Side-chain requirements for a minibinder against an actinomycete RidA protein

A surface that mixes charges with exposed nonpolar groups poses a chemical problem: a binder must cover the nonpolar patches without stranding the charges away from water. The target, a RidA family protein from Actinomycetes, presents such a site, made of loops and short strand segments rich in acidic residues. The binder is an 88-residue miniprotein. All structures and outcomes described here are computed, and none has been confirmed by experiment.

Target sequence: MARITKVTNAPAPSGRYSHAIVANGLIFCAGQGSKDPDTWVEAGLDLDEDGTIVGYDIRVQARGCFRNLSSVLASAGAGLDDVVEVNVYLVDMNDFAAMNEVFAEVFPDVQPVRTTIGVAGLPGRNFIEIRAVAVAPKPGEEQR

Starting binder sequence: MLPNLRVREVERLGGKRSRLAVAPDRGVALDIRLDSDPPVAFLSGNPELSLEEKRELAREILEEVFGAPVEATAKPVDPELTVIRYRR

Predicted complex (target, then binder):
Amino acid sequence: MARITKVTNAPAPSGRYSHAIVANGLIFCAGQGSKDPDTWVEAGLDLDEDGTIVGYDIRVQARGCFRNLSSVLASAGAGLDDVVEVNVYLVDMNDFAAMNEVFAEVFPDVQPVRTTIGVAGLPGRNFIEIRAVAVAPKPGEEQR
Amino acid sequence: MLPNLRVREVERLGGKRSRLAVAPDRGVALDIRLDSDPPVAFLSGNPELSLEEKRELAREILEEVFGAPVEATAKPVDPELTVIRYRR
Repeated sequence: MARITKVTNAPAPSGRYSHAIVANGLIFCAGQGSKDPDTWVEAGLDLDEDGTIVGYDIRVQARGCFRNLSSVLASAGAGLDDVVEVNVYLVDMNDFAAMNEVFAEVFPDVQPVRTTIGVAGLPGRNFIEIRAVAVAPKPGEEQR
Repeated sequence: MLPNLRVREVERLGGKRSRLAVAPDRGVALDIRLDSDPPVAFLSGNPELSLEEKRELAREILEEVFGAPVEATAKPVDPELTVIRYRR
């Protein structure tokens, strides 16, 4: 079992948890929101002068989630093509079609199993979060 | 000092523009709203800084970006986001 707790170009965990755990040939990834690791701001937000959220772009947020996932997978020697399962959490199910378009962009050839559900809320300024499981590289095999 | 400050223009929702200043050595970014009146920016990152440290850091970034003295006030939204009101 390997515990991944430092990942280049992904947000640090907001609590006592790992970015990923590699066990039994699988990579169990922590949930990923859309926070940009360089700016510390969730992607795609529209804020008023008081910092209140007045809008968001779910496609930009979804792409941010998969960017962060890709960075976590890279730290484990894997890539998005190794993903076998994705859970998608949406604050507003009206965002499903737009999320689905981004999902197709991310997985044009690999078709991971998927569950999508609506939730009452997510941490931070996120309207989408994803959680994935991937196949770990074989010993001596790297970078996909 | 603001070593490695990176500044770029970013188009936001609705065609509104920001100048995004990223100060990686200080662990913060400043989103400067170019279309706002009165002038506003949003400081993000580094939750360990006090409100006054955030205000001064934002003032330094704004001064560097605009090339002129800036006065600033800060209002927290949460530990990772602070509203900066400023005057050039």

In the starting model, binder L20 and A29 rest against target T39, with A29 also reaching target W40. Binder S44 and R33 hydrogen-bond to the target backbone at T39 and L47, respectively, and binder F42 lies against that leucine. Binder D78, E80 and R85 form salt bridges with target R125, K35 and D50, in that order. Each trial alters the current lead, the best design so far, and is compared with it. Below, residues belong to the binder unless assigned to the target.

1. The predicted outcome of R12K for engagement of the target is essentially no change. In strand 1, R12 only grazes target D46, and the lysine keeps the positive charge but finds no steady partner. Little contact is at stake, and the starting design remains the lead.

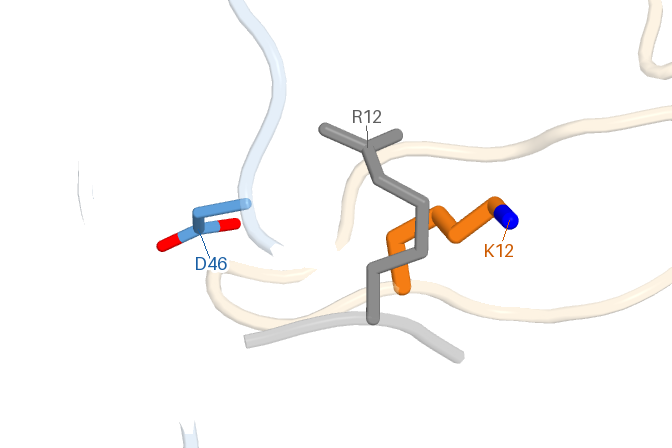
R12K beside target D46, with the old side chain in gray, the new one in orange and the target in blue. The close-ups each come from a single predicted structure, whose polar contacts are dashed; some don't hold up in repeat predictions, and the text doesn't count them.

2. Together, L81W and V83R lower predicted affinity sharply. In the lead, these strand 6 positions lie against target R125 and D50, respectively, but the variant cannot be placed on the target with confidence. The larger side chains may crowd the interface, although neither can be blamed individually. Both are discarded.

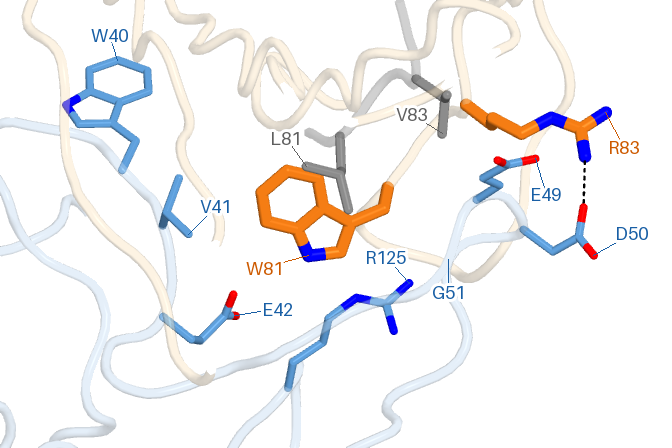
L81W and V83R with target W40, V41, E42, E49, D50, G51 and R125.

3. Following P76E, the binder is predicted to bind about as strongly as before. Neither proline nor glutamate at this strand 5 position makes a steady contact with the target, which probably explains why the added charge is tolerated. The lead keeps P76.

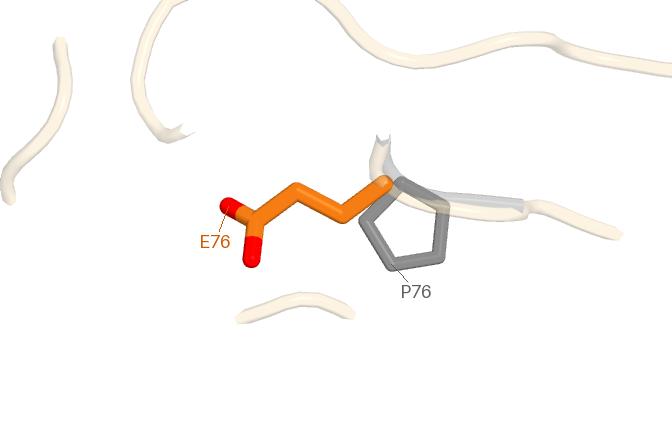
P76E, with no target residue near enough to be drawn.

4. After L13K and R85Y, the modelled binder holds the target about as tightly as the current lead does. L13, in strand 1, skims target D46, Y56 and D57, while lysine skims only D46. In strand 6, R85 loses its salt bridge to target D50 and its hydrogen bond to the backbone of target E49, but tyrosine hydrogen-bonds to D50. A neutral donor may therefore suffice here. Neither substitution is retained.

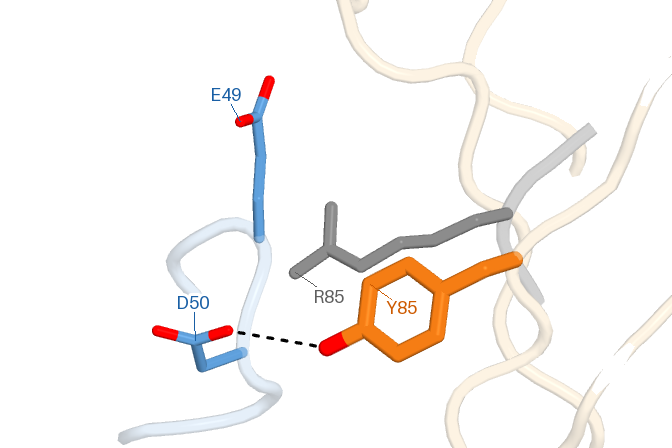
R85Y with target E49 and D50.

5. Substituting L81V gives a binder predicted to be weaker. Leucine lies against target R125, whereas the shorter valine hardly reaches it. V77 gains contact with target G51, but this apparently does not make up for the lost reach. L81 stays.

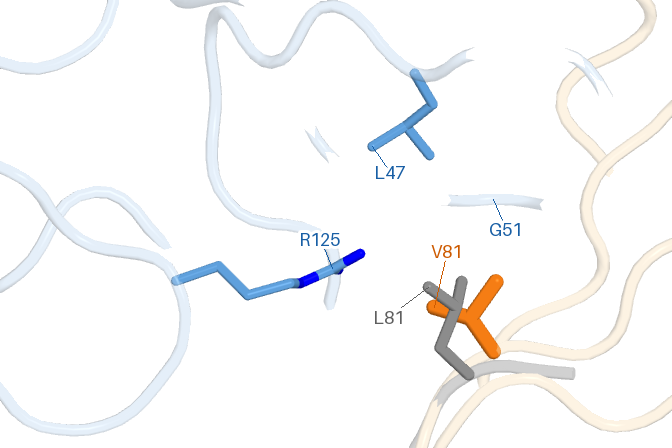
L81V with target L47, G51 and R125.

6. The L81Y form is expected to grip the target less tightly. Tyrosine keeps the contact with target R125, adds one with target L47, and hydrogen-bonds to the side chain and backbone of target E42. V22 also settles against target T39. However, E80 now lies close to target E42, and repulsion between these carboxylates may offset the gains. The substitution is rejected.

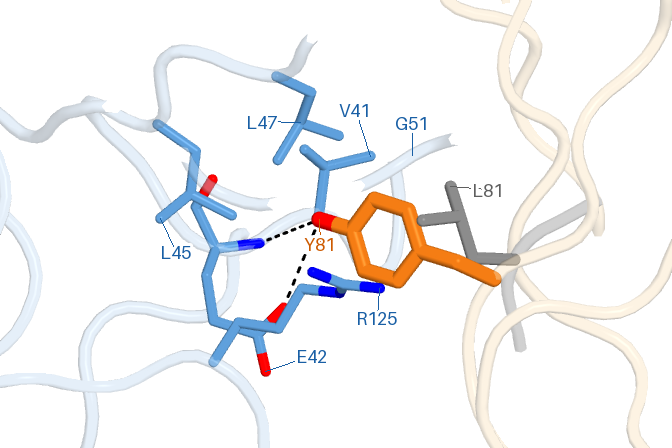
L81Y with target V41, E42, L45, L47, G51 and R125.

7. The computed outcome of V22K with K75H is a large loss of engagement. In the lead, V22 in strand 2 lightly touches target D38 and T39, and K75 in strand 5 lightly touches target D50. No reliable binding arrangement emerges for the variant. Such marginal contacts do not explain so large an effect, and the pair is dropped.

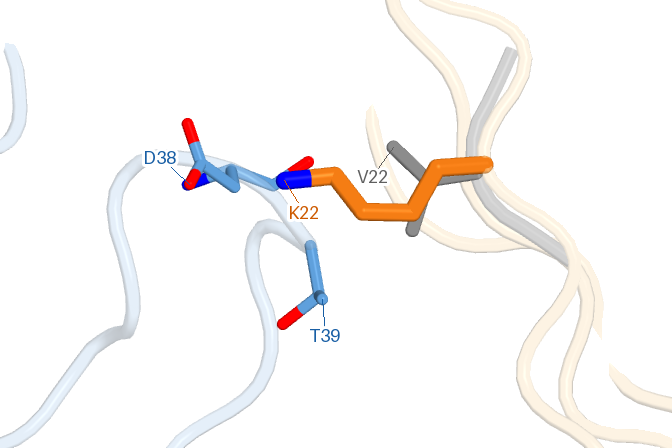
V22K near target D38 and T39, with the variant superimposed on the earlier design's pose.

8. Combining V22L and A29V lowers predicted affinity. L22 only brushes target D38, while V29 in strand 3 meets target T39 and W40, as alanine does. L13 gains contact with target G44, but S44 in strand 4 loses its hydrogen bond to the backbone of target T39. Extra bulk from either substitution may displace this loop of the target. The lead is unchanged.

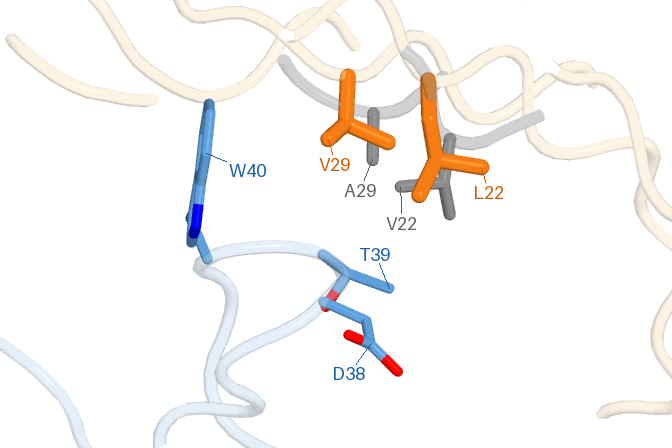
A29V and V22L with target D38, T39 and W40.

9. Following L81D, the binder is predicted to bind more weakly. Aspartate forms a salt bridge with target R125 and contacts target V41, while S44 and V77 gain contacts with target V41 and G51, respectively. Against this, V83 leaves target D50, and D78 comes close to the like-charged target E42. Since smaller, aromatic and acidic replacements all fare worse, leucine's size and shape may be what best accommodates the neighbouring contacts. L81 is kept.

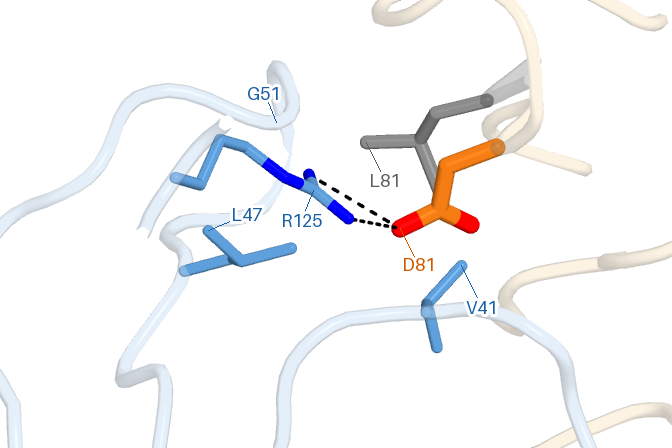
L81D with target V41, L47, G51 and R125.

10. After G27K and P38K, the binder is predicted to hold the target more tightly than the current lead does. In strand 3, G27 scarcely touches target W40, whereas lysine lies against it, as suits a long chain of methylene groups beside an indole ring. In a loop, P38 has no steady contact, while K38 just reaches target E49. Elsewhere, K16 forms a salt bridge with target D46, L13 contacts that aspartate, and F42 meets target E49. Added positive charge plausibly suits this acidic surface, though the two contributions cannot be separated. Both substitutions enter the new lead.

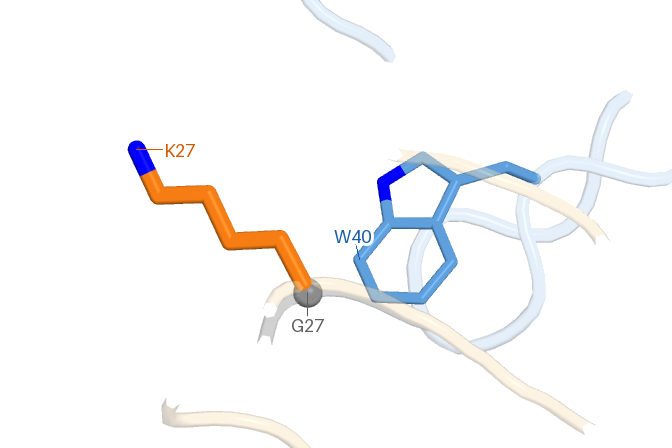
G27K beside target W40.

11. Substituting R33Y gives a binder predicted to be stronger. Tyrosine at this strand 3 position preserves arginine's hydrogen bond to the backbone of target L47 and also packs against that residue. R12 and K75 gain salt bridges with target D46 and D50, respectively, and S44 meets target V41. L13 withdraws from target D46 and Y56, and F42 from target E49. The benefit probably arises because one side chain now serves both the polar backbone and the nonpolar side chain of the leucine. Y33 joins both new lysines in the lead.

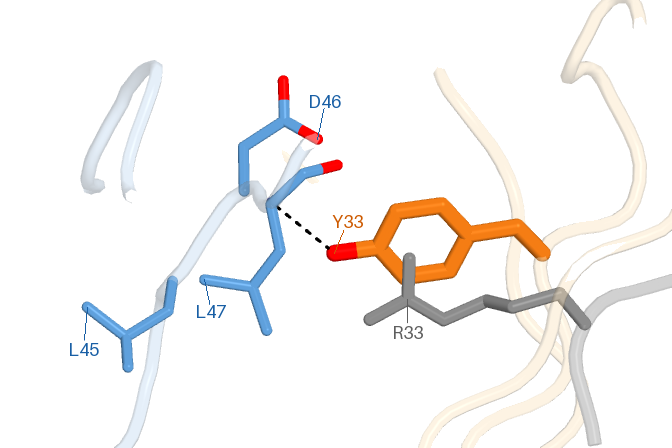
R33Y with target L45, D46 and L47.

12. The form carrying K16R and L81V is expected to grip the target less tightly. In strand 2, K16 pairs with target D46, but arginine makes no steady contact despite having the same charge. L81 now only skims target L47 and R125, and valine skims target V41 and R125. Y33 loses its packing on target L47, D78 its salt bridge with target R125, and V83 its contact with target D50. L13 and V77 gain contacts with target G55 and G51, while E80 approaches the acidic target E42. Because L81V is unfavourable alone in the starting design, K16R need not be responsible. Neither is adopted.

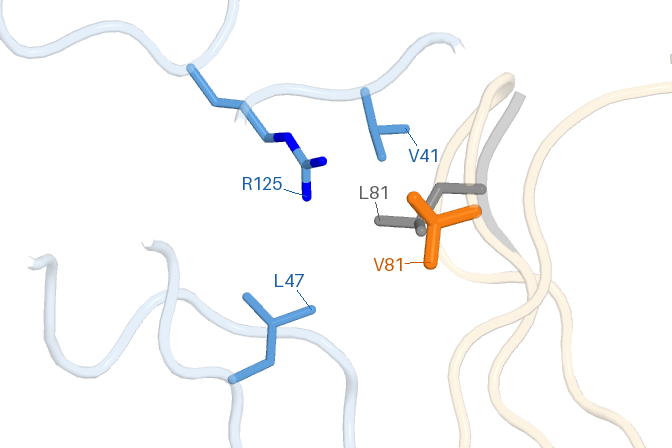
L81V with target V41, L47 and R125.

13. The predicted outcome of V28F with E80D is a loss of engagement. V28 in strand 3 grazes target W40, but phenylalanine makes no steady contact. The loop residue E80 pairs with target K35, whereas the shorter aspartate pairs with target R125. S44 leaves target V41, although L13 and V22 gain contacts with target G55 and D38, and R26 hydrogen-bonds to target N9. The change of salt-bridge partner may be costly, but its effect is not isolated. The lead stands.

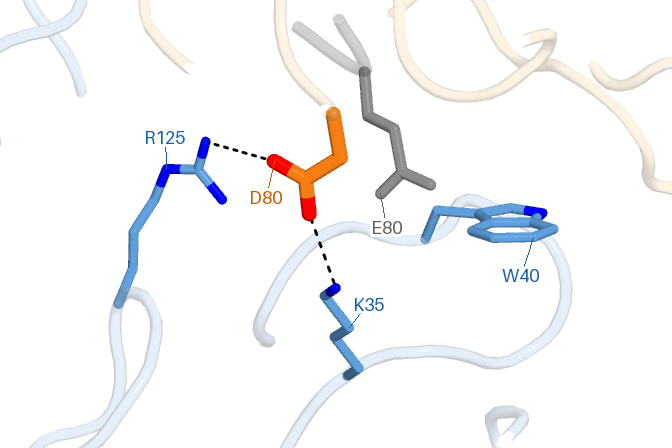
E80D with target K35, W40 and R125.

14. Together, V22I and K75R leave predicted affinity about the same. Isoleucine rests against target T39, which valine only brushes. Arginine preserves lysine's salt bridge with target D50, and also packs against that residue and hydrogen-bonds to its backbone. These additions bring no clear benefit, suggesting that either cation can serve at position 75. The pair is not carried forward.

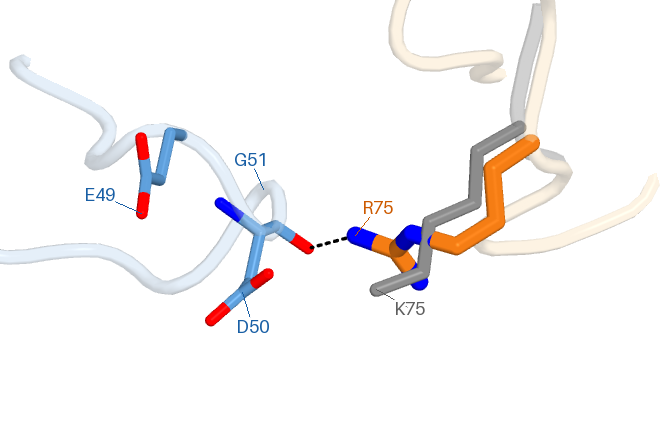
K75R with target E49, D50 and G51.

15. Following V77H and L81E, the binder is predicted to bind much more weakly. V77 in strand 5 lightly touches target D50 and G51, while histidine hydrogen-bonds to the backbone of both and lies against G51. E81 replaces leucine's light contacts with a salt bridge to target R125, but D78 loses its own bridge to that arginine, and V83 leaves target D50. As with L81D, an acid at position 81 seems to disturb established contacts, though histidine may share responsibility. Both are rejected.

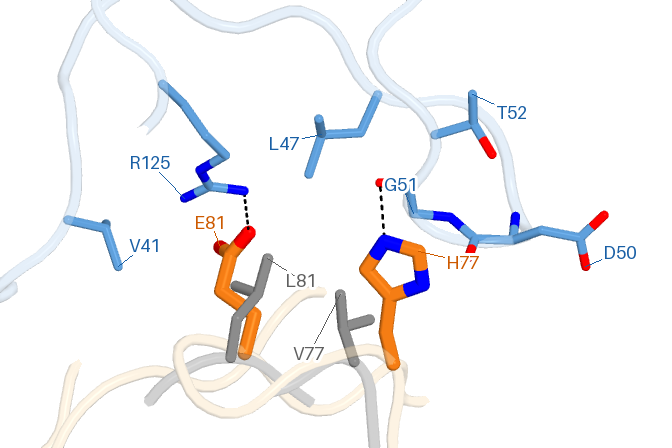
L81E and V77H with target V41, L47, D50, G51, T52 and R125.

16. After K27D, the modelled binder holds the target more loosely than the current lead does. Aspartate still contacts target W40, but S44 loses contact with target V41. Touching the tryptophan is apparently insufficient, and lysine's length or positive charge probably matters beside an aromatic ring on an acidic surface. K27 is retained.

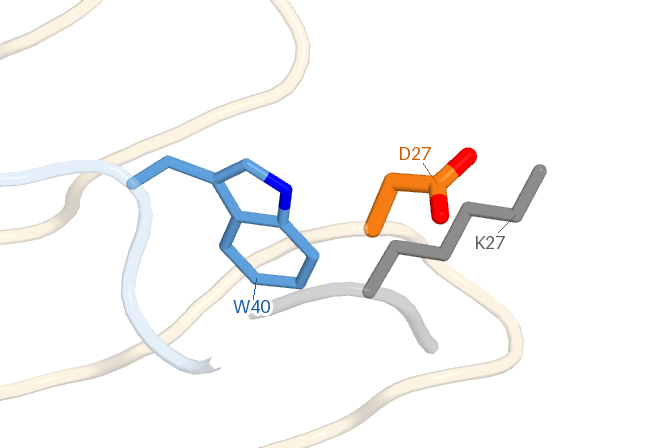
K27D beside target W40.

The best design overall comes from trial 11 and carries G27K, R33Y and P38K. It is predicted to bind more strongly than the starting design, with a confidently modelled interface in which K38 forms a salt bridge with target E49.

Final binder sequence: MLPNLRVREVERLGGKRSRLAVAPDRKVALDIYLDSDKPVAFLSGNPELSLEEKRELAREILEEVFGAPVEATAKPVDPELTVIRYRR

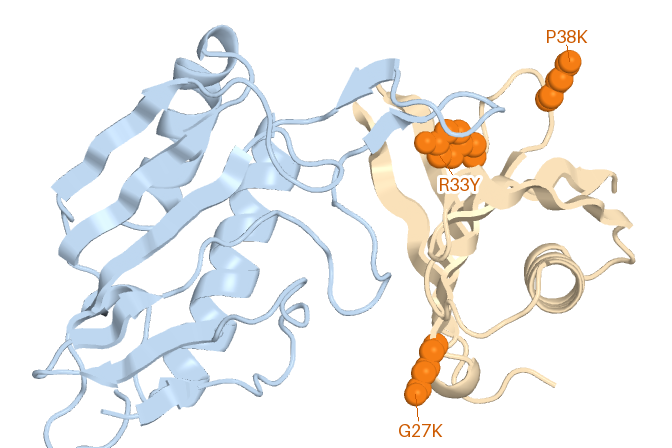
The final complex, with the target in pale blue, the binder in pale orange, and side chains that differ from the start as orange spheres.

For this target, the predictions favor a binder that combines close packing with well-placed charges. Around target T39, W40 and V41, they favor lysine over aspartate at position 27, alongside L20, a small A29 and the hydrogen-bonding S44. At target L47, they favor tyrosine at position 33, which supplies both a hydrogen bond and a ring, supported by F42. Cations face the target's acids: R12 and K16 at D46, K38 at E49, and K75 and R85 at D50, although position 85 may accept a neutral donor. Conversely, binder D78 and E80 meet target R125 and K35.

The predictions also favor keeping L81, even though its final contacts are light, and preserving the contact of V83 with target D50. They disfavor smaller, aromatic or acidic residues at position 81 and, more tentatively, added bulk that disturbs the hydrogen bond to target T39 or shifts that bring binder acids close to target E42. A new hydrogen bond or salt bridge is no assurance of a predicted gain when it displaces an existing contact.